A lysine on the surface of methylmalonyl-CoA epimerase from a Chloroflexota bacterium sat where the two chains of an antibody Fv met, with aromatic rings from VH against it and acidic side chains from VL pairing with its charge. All structures and outcomes here came from computational predictions assessed at the interface, not from measurements.

The target sequence was: MKRVHHVGIAVADLDAAIKLYTDTLGGRLERRGRVEGLEFALIDAGGDELELLAPDDAESAIGKFVKERGPGIHHVAYGVDDIHRELDRLRAAGLEQAGDVRTGVHGTPIVFLHPKSVGGVLTELVQE

The starting antibody was: VH: EVKLQESGPSLVKPSQTLSLTCSVTGDSVTSGFWSWIRQFPGNRLEYMGFVSYLGTFEYNPSLKSRISITRDTSKNQYYLDLNSVTTEDTAVYYCANPFRGYWGQGTTVTVSS VL: DIELTQSPATLSVTPGNSVSISCRASQSIPEIIDLAFLFWYQQKSHESPRLLIKYGSELESGIPSRFSGSGSGTDFTLSINSVETEDLAVYFCQQDFGTTETFGGGTKLEIK

Folding the sequences together gives this model.
């Protein structure tokens, strides 16, 4: 694990959240897009990244998160050089991953860690 | 090859404490999630609790007042203590690491006068 | 605490036919993105449970492809295509997210 890659933030309204994190809080919109189940925006916050996640459907995983918990921090992501090698190391220490490695919104391999393994804090690994 | 083996009494009297040991070979109890799961007559499975690789413990809320799970890393064992047992605690007790697919063969414990 | 209700309690099937087993949750099964934290186990007589399906639909390594899982939210299904005599077992769904795990009551598959 090299560094914090980004903080994922679940929001109800992506346009309003972009305005808050740019116009009001002083971040800069780097990229905006859509993947299945959500819309996202990448905000540069002084060299660190915020990943805004908005549901495109109230019944999506992000939609349920916002409905049940309200808007808020969804996950922290850590950058790694080689995601499979890092998973091997973490598994040897006793940590469990959640599902298989997949492609994230940055176009690179990502994986979530099982919530039990990380004290209930949603945690993602991102290959850099 | 990883093996889990339960040991302890097969008969316990009501109001006493049920104490079981899980002996693990082929993997370390400091690595992963080590659980106790019991199966009642009639097949119903009940998760009881675990000890994690971080040394944290989690218990089924229905058992929280009576259950304790501990481990001894030097012996590579972990333990179940269930206080104040009744006949309703009669079951097959498994130690398991379900994430890794490791299950003991189970030990039958009967609670009877 | 999420309660899991399985149906039917018992199935009887001729080898070669297909079956489905239902698991209904009292509240929506937790998800991370598209991973539902619901699992399926097989338990043969005098054996410990064996994991079949992870995260709602992922087949565990070494499990025959005639087994599959589907569903989301509160309704999940285990399907067995072309049942074989070795599939005689009790099948359990299980949810596992955070600190509390719960199991369904089980479905006994009998072979005619």
């Amino acid at each position: 694990m090299k560094r914090v890659h980004h903080v994922g933030i679940a929001v109800a309204d992506l346009d309003a959240a972009i305005k808050l994190y740019t116009d009001t809080l002083g971040g800069r919109l780097e990229r905006r897009g859509r993947v299945e189940g959500l819309e996202f925006a990448l905000i540069d916050a002084g060299g660190d990244e915020l990943e805004l996640l908005a549901p495109d459907d109230a019944e999506s995983a992000i939609g349920k998160f916002v409905k049940e918990r309200g808007p808020g921090i969804h996950h922290v992501a850590y950058g790694v050089d080689d995601i499979h090698r890092e998973l091997d190391r973490l598994r040897a220490a006793g940590l469990e991953q959640a599902g298989d490695v997949r492609t994230g919104v940055h176009g690179t391999p990502i994986v979530f860690l099982h919530p039990k393994s990380v004290g209930g804090v949603l945690t993602e690994l991102v290959q850099e | 090859e990883v093996k889990l083996q339960e040991s302890g009494p097969s008969l316990v009297k009501p109001s006493q404490t049920l104490s079981l040991t899980c002996s693990v070979t082929g993997d370390s109890v400091t690595s992963g999630f080590w659980s106790w799961i019991r199966q009642f007559p009639g097949n119903r499975l009940e998760y009881m609790g675990f000890v994690s690789y971080l040394g944290t413990f989690e218990y089924n809320p229905s058992l929280k007042s009576r259950i304790s799970i501990t481990r001894d890393t030097s012996k590579n064992q972990y333990y179940l203590d269930l206080n104040s047992v009744t006949t309703e605690d009669t079951a097959v007790y498994y130690c398991a690491n379900p994430f890794r697919g490791y299950w003991g063969q189970g030990t039958t414990v009967t609670v009877s006068s | 605490d999420i309660e899991l209700t399985q149906s039917p309690a018992t199935l009887s099937v001729t080898p070669g036919n297909s079956v489905s087993i239902s698991c209904r949750a009292s509240q929506s099964i937790p998800e991370i993105i598209d991973l539902a934290f619901l699992f399926w186990y097989q338990q043969k007589s005098h054996e410990s449970p064996r994991l079949l399906i992870k995260y709602g639909s992922e087949l565990e390594s070494g499990i025959p492809s005639r087994f599959s899982g589907s569903g989301s939210g509160t309704d999940f299904t285990l399907s067995i295509n072309s049942v074989e005599t070795e599939d005689l077992a009790v099948y359990f769904c299980q949810q596992d997210f955070g600190t509390t795990e719960t199991f369904g009551g089980g479905t006994k598959l009998e072979i005619k």

Numbering runs sequentially along each chain; antibody residues carry VH or VL, and unprefixed residues are the target's. That lysine, Lys116, lay beside His114, Pro115 and Ser117. The antibody also covered a loop from Gly94 to Asp100, while CDR-L1 reached Lys64 and a hydrophobic patch around Phe112.

The first step changed VL leucine 35 to isoleucine and VL phenylalanine 97 to glycine, and the design ranked better. VL Ile35 kept the contacts with Ala98 and Gly99 and added Arg102, whereas VL Gly97 gave up Pro115. Nearby, VL Ile33 settled against Leu38 and Ile62, although VH Phe99 left Lys116. A better seating of CDR-L1 may have outweighed the losses. Both mutations were carried forward.

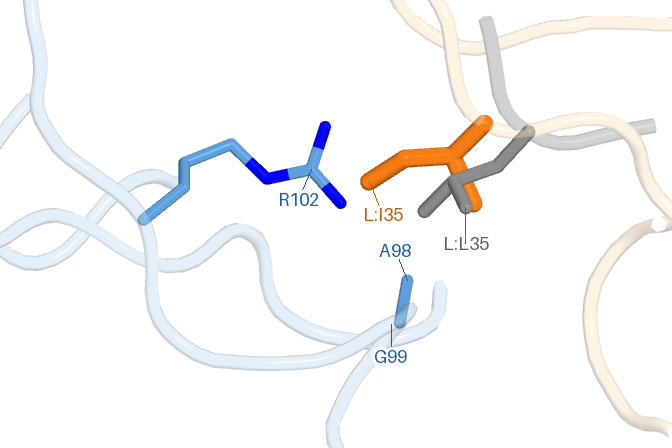
VL leucine 35 to isoleucine, with the old side chain gray, the new one orange, and target residues Ala98, Gly99 and Arg102 blue. Each close-up shows one of several predicted models, with close polar atoms joined by dashes; the text follows the consensus of the predictions, so the two can differ.

VH phenylalanine 99 to tyrosine, together with VL proline 30 to tyrosine, ranked better than that design. VH Tyr99 still lay against Glu96 and His114 and, now bearing a hydroxyl, hydrogen-bonded to the histidine. VL Tyr30 reached Pro115, where the proline had made no lasting contact. VH Arg100 also gained a bond to the Leu95 backbone, while VL Ile35 lost Gly99. Either tyrosine could have been responsible, and both joined the best design so far.

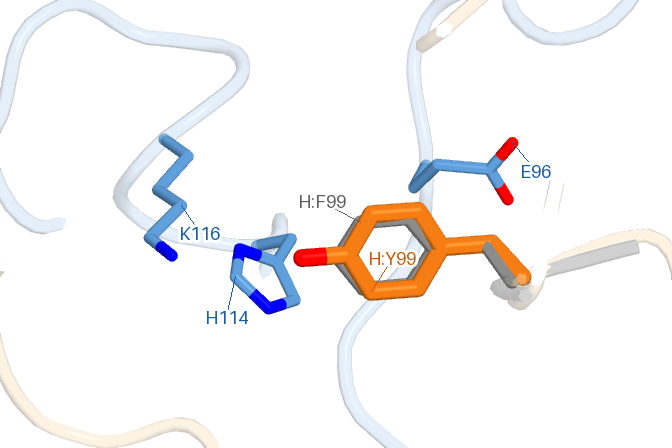
VH phenylalanine 99 to tyrosine, beside Glu96, His114 and Lys116.

Changing VH glycine 32 to proline and VL tyrosine 55 to phenylalanine ranked far worse, and neither was kept. VL Phe55 gained contact with His114 but lacked the hydroxyl to bond to the Gln97 backbone. VH Pro32 pressed against Gly94, its neighbour VH Ser31 lost its hydrogen bonds to the backbone of Ala92 and Gly94, and VH Phe50 left Lys116. Proline may have constrained CDR-H1 in an unsuitable shape.

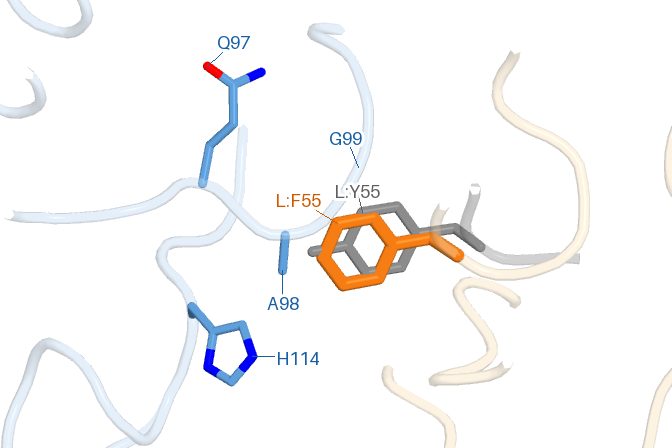
VL tyrosine 55 to phenylalanine, with Gln97, Ala98, Gly99 and His114.

With VH phenylalanine 33 to histidine and VL glutamate 101 to isoleucine, the design ranked about the same, so the pair was not adopted. VH His33 retained Ser117 but let go of Glu96 and Lys116, and VL Ile101 gave up the salt bridge to Lys116. The bonds from VH Ser31 to Gly94 and VH Tyr99 to His114 went too. The contacts did not explain why this cost so little.

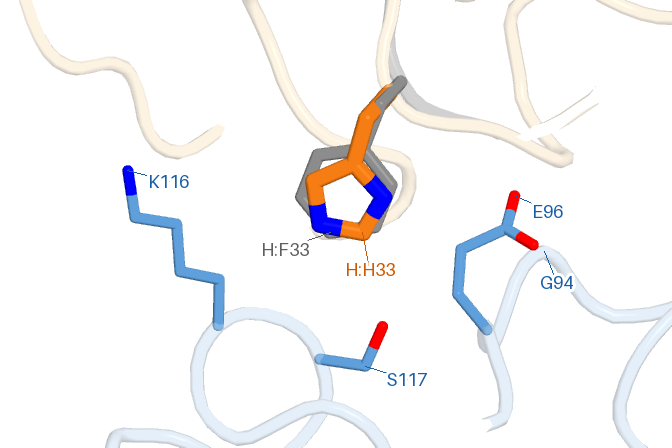
VH phenylalanine 33 to histidine, near Gly94, Glu96, Lys116 and Ser117.

The next step combined VH arginine 100 to serine with VL phenylalanine 37 to tryptophan; it ranked far worse and was discarded. The arginine had formed a salt bridge with Glu96 and bonded to the backbone of Arg91 and Leu95, and the phenylalanine had rested on His114 and Pro115. The mutant could not be placed reliably on the target, so lost charge pairing and crowding by the larger ring remained only possibilities.

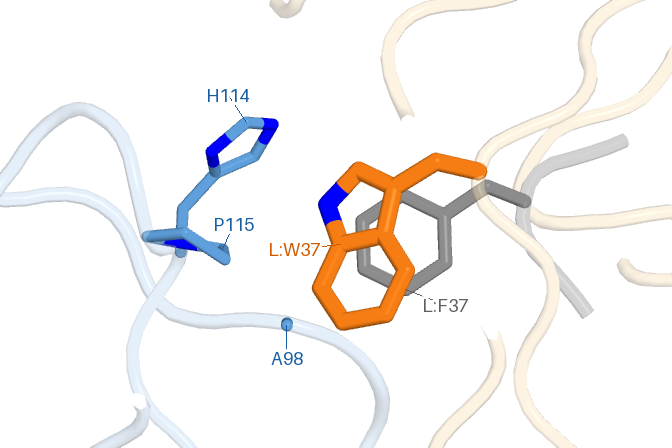
VL phenylalanine 37 to tryptophan, with Ala98, His114 and Pro115.

VH leucine 54 to valine and VH tyrosine 99 to phenylalanine ranked worse than the best design so far. VH Leu54 had only grazed Ser117, and the valine made no consistent contact. Restoring the phenylalanine preserved packing but removed the hydrogen bond to His114. VH Ser31 also lost its backbone bonds, and VH Arg100 its bond to Leu95. Since the His114 bond had disappeared earlier without evident penalty, these wider losses may have mattered.

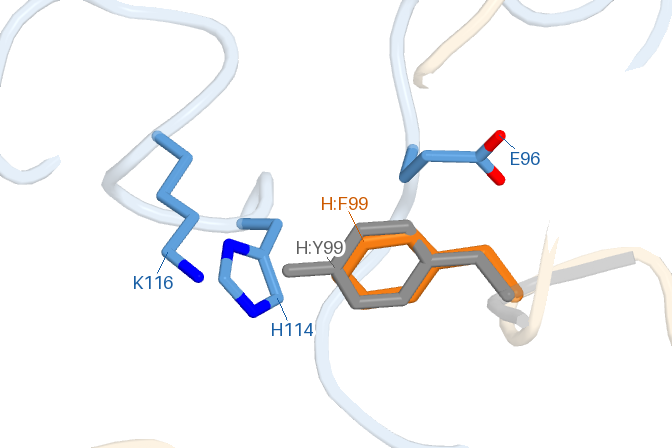
VH tyrosine 99 to phenylalanine, beside Glu96, His114 and Lys116.

A design carrying VH threonine 30 to isoleucine and VL isoleucine 29 to phenylalanine ranked worse and was set aside. VH Ile30 lost a glancing contact with Ala93. VL Phe29 hydrogen-bonded through its backbone to Lys64, which the isoleucine had merely brushed. These small changes offered no clear explanation.

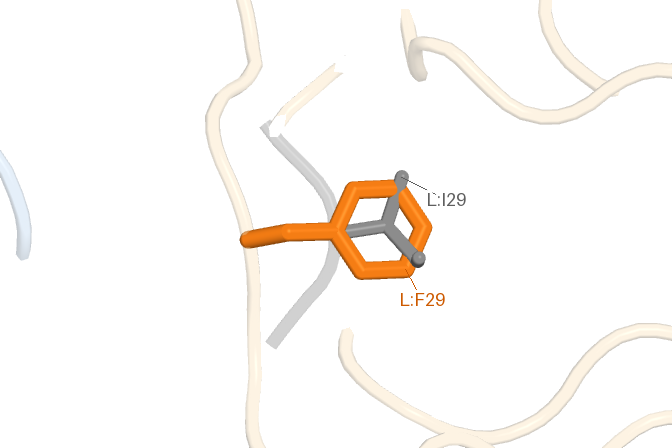
VL isoleucine 29 to phenylalanine, with no target residue close enough to be drawn.

When VL isoleucine 32 to leucine was paired with VL phenylalanine 37 to tyrosine, the result ranked far worse and was dropped. VL Ile32 had nestled among Phe112, Pro115 and Leu122, sharing Pro115 with VL Phe37. No dependable model of the new complex emerged. Both substitutions were conservative, suggesting that this surface had little room for altered branching, an added hydroxyl, or the combination.

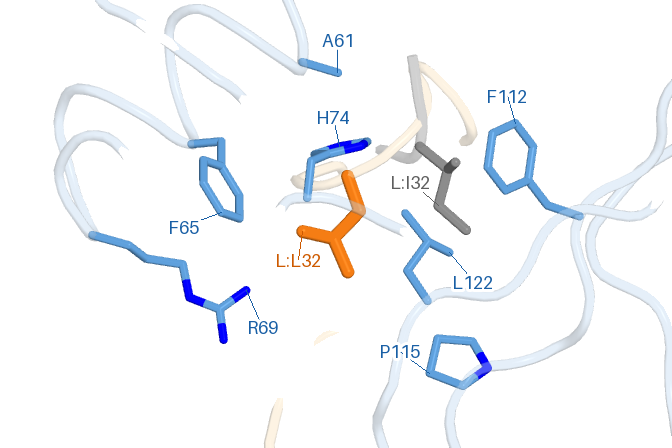
VL isoleucine 32 to leucine, amid target residues including His74, Phe112, Pro115 and Leu122.

VH threonine 30 to tryptophan and VL glutamate 101 to tryptophan ranked roughly level with the best design so far, which stayed in place. VH Trp30 found no stable partner, and VL Trp101 only skimmed Lys116. VL Glu31 picked up Ala61 and VL Phe37 picked up Ala98. Again the VL Glu101 salt bridge seemed dispensable, perhaps because VL Asp96 also paired with the lysine.

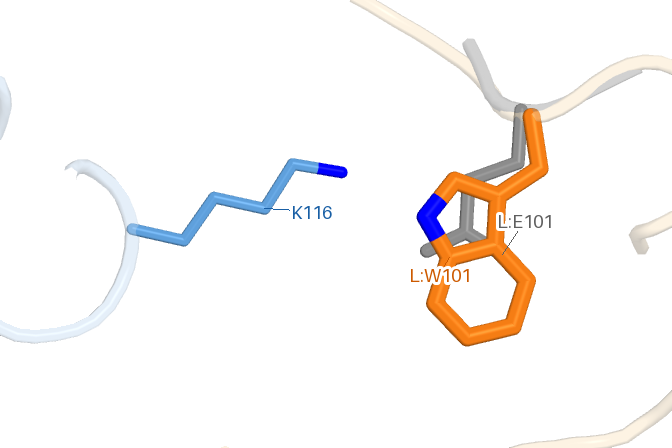
VL glutamate 101 to tryptophan, next to Lys116.

Mutating VH phenylalanine 50 to serine and VL tyrosine 55 to tryptophan gave a design that ranked worse and went no further. The small serine no longer reached Lys116. The tryptophan still covered Ala98 and Gly99 but did not reproduce the bond to Gln97. VH Gly32 gained a backbone bond to Gly94 and VL Ile35 regained Gly99, apparently too little compensation when VH Ser31 also lost its bonds and VH Arg100 released Leu95.

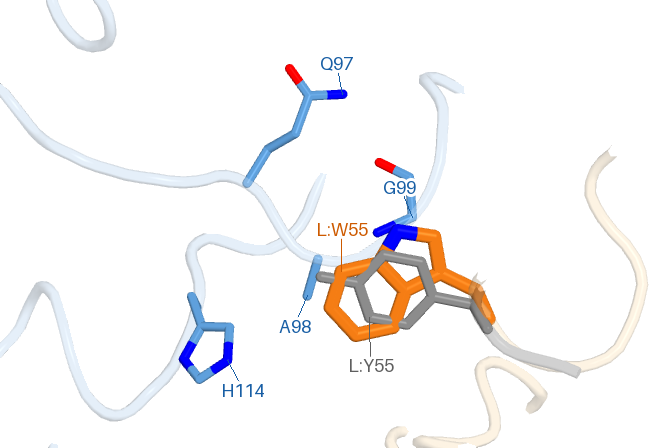
VL tyrosine 55 to tryptophan, with Gln97, Ala98, Gly99 and His114.

VH phenylalanine 50 to leucine, made with VH arginine 100 to serine, ranked worse and was not retained. VH Leu50 scarcely reached Lys116, and VH Ser100 kept just a trace of contact with Glu96, without the salt bridge or backbone bonds. The VH Ser31 bonds again gave way to one from VH Gly32 to Gly94. Because this serine variant could still be placed, VL Trp37 probably contributed to the earlier, larger drop.

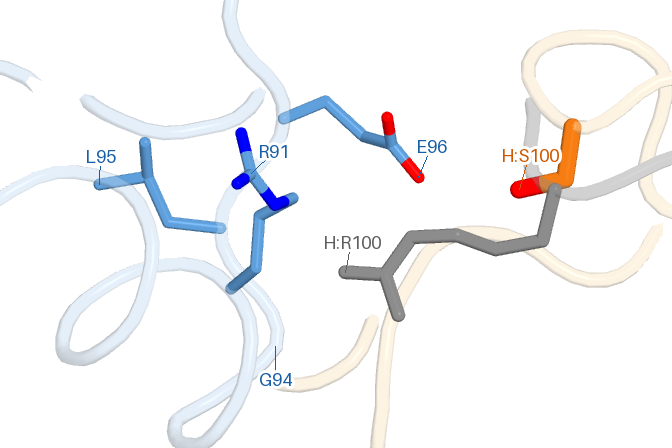
VH arginine 100 to serine, near Arg91, Gly94, Leu95 and Glu96.

Next came VH serine 31 to phenylalanine and VL phenylalanine 37 to glutamine, which ranked far worse and were rejected. The prediction gave no trustworthy arrangement to inspect. Plausibly, a bulky ring could not replace a small hydrogen-bonding side chain beside Ala92 and Gly94, and a flexible amide was a poor substitute for a ring against His114 and Pro115.

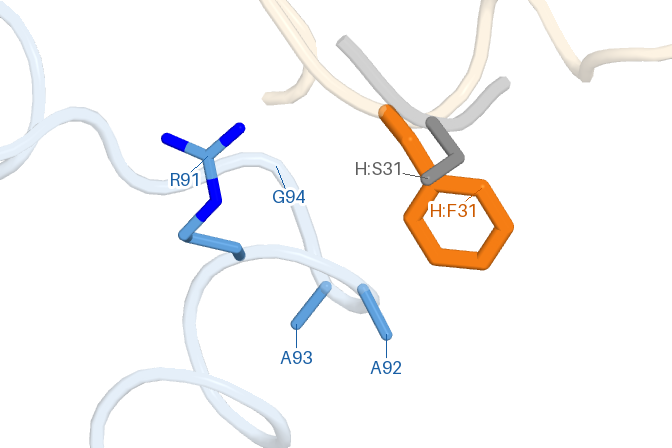
VH serine 31 to phenylalanine, with Arg91, Ala92, Ala93 and Gly94.

After VL aspartate 34 to serine and VL phenylalanine 37 to leucine, the design ranked worse than the best design so far. Neutral VL Ser34 lost the salt bridge to Arg102, and VL Leu37 made only marginal contact with His114 and Pro115. Hydrophobicity without the ring's reach may have been insufficient, though the lost charge could equally have been responsible.

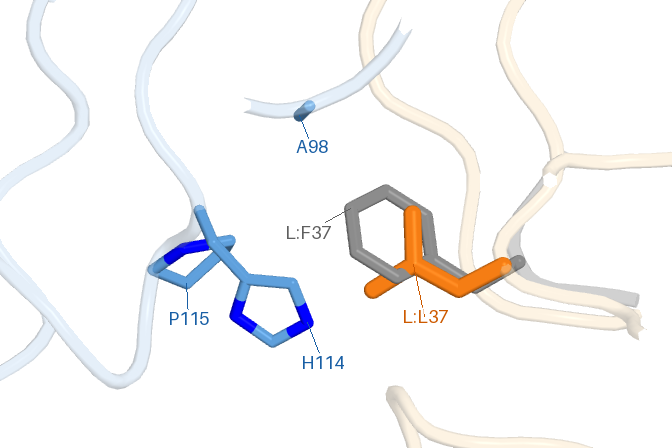
VL phenylalanine 37 to leucine, beside Ala98, His114 and Pro115.

The pairing of VL tyrosine 30 to phenylalanine with VL glutamate 58 to tyrosine ranked worse and was left behind. VL Phe30 still rested on Pro115. VL Tyr58 stayed against Asp100 and removed a close pairing of negative charges, but lost the glutamate's contact with Gly99 and its bond to the Asp100 backbone. Those interactions may have been worth more than the relief from repulsion.

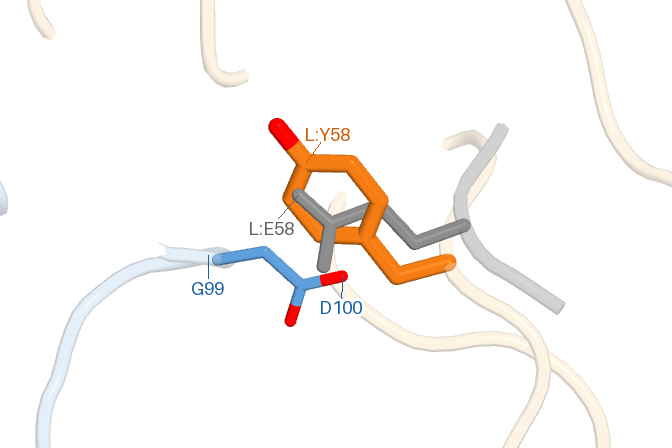
VL glutamate 58 to tyrosine, with Gly99 and Asp100.

VH tyrosine 53 to leucine and VL tyrosine 55 to histidine ranked far worse, and neither was adopted. VH Leu53 held Leu95 but lost Gly94 and Ser117, including the bond to the latter's backbone. VL His55 bonded to the backbone of Gly99 instead of Gln97. Despite gains nearby, such as VH Phe33 meeting His114, VH Ser31 lost its bonds and VH Arg100 its link to Leu95. The tyrosines may have suited these sites by combining a broad ring with a far-reaching hydroxyl.

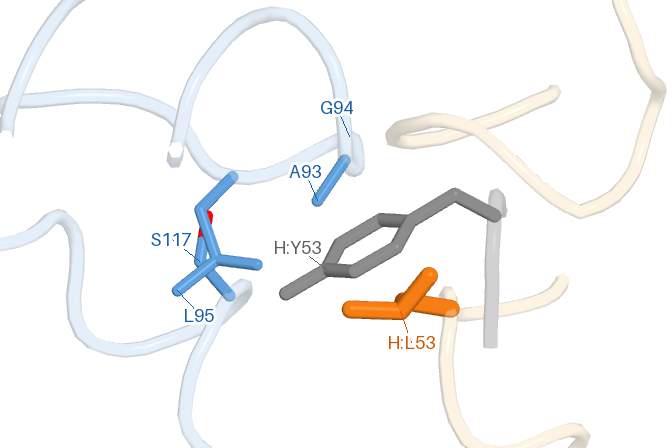
VH tyrosine 53 to leucine, near Ala93, Gly94, Leu95 and Ser117.

The best design overall came from the second step and carried VH Tyr99, VL Tyr30, VL Ile35 and VL Gly97. It ranked far better than the start, and its interface was predicted with confidence.

Its sequence was: VH: EVKLQESGPSLVKPSQTLSLTCSVTGDSVTSGFWSWIRQFPGNRLEYMGFVSYLGTFEYNPSLKSRISITRDTSKNQYYLDLNSVTTEDTAVYYCANPYRGYWGQGTTVTVSS VL: DIELTQSPATLSVTPGNSVSISCRASQSIYEIIDIAFLFWYQQKSHESPRLLIKYGSELESGIPSRFSGSGSGTDFTLSINSVETEDLAVYFCQQDGGTTETFGGGTKLEIK

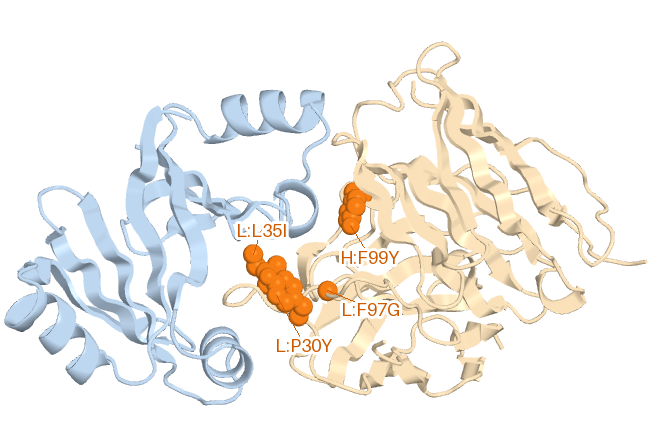
The whole final complex, with the target pale blue, the antibody pale orange and side chains that differ from the start as orange spheres.

Because mutations came in pairs, individual preferences remained inferences. The predictions favored hydrogen bonds to the target's exposed backbone, from a small serine at VH 31, arginine at VH 100, tyrosines at VH 53 and VL 55, and glutamate at VL 58. Around His114, Pro115 and Lys116 they favored aromatic rings: phenylalanine at VL 37 and VH 50, and tyrosine at VH 99 and VL 30. Isoleucines at VL 32, 33 and 35 supplied hydrophobic packing, while VL Asp34 and VH Arg100 matched the charges of Arg102 and Glu96. VL 97 needed no ring, and VL 101 tolerated losing its charge. The changes to avoid, by these predictions, were replacing VL Phe37 or VL Tyr55, even with close relatives, shortening VH Arg100, and pulling VH Ser31 away from the target's backbone.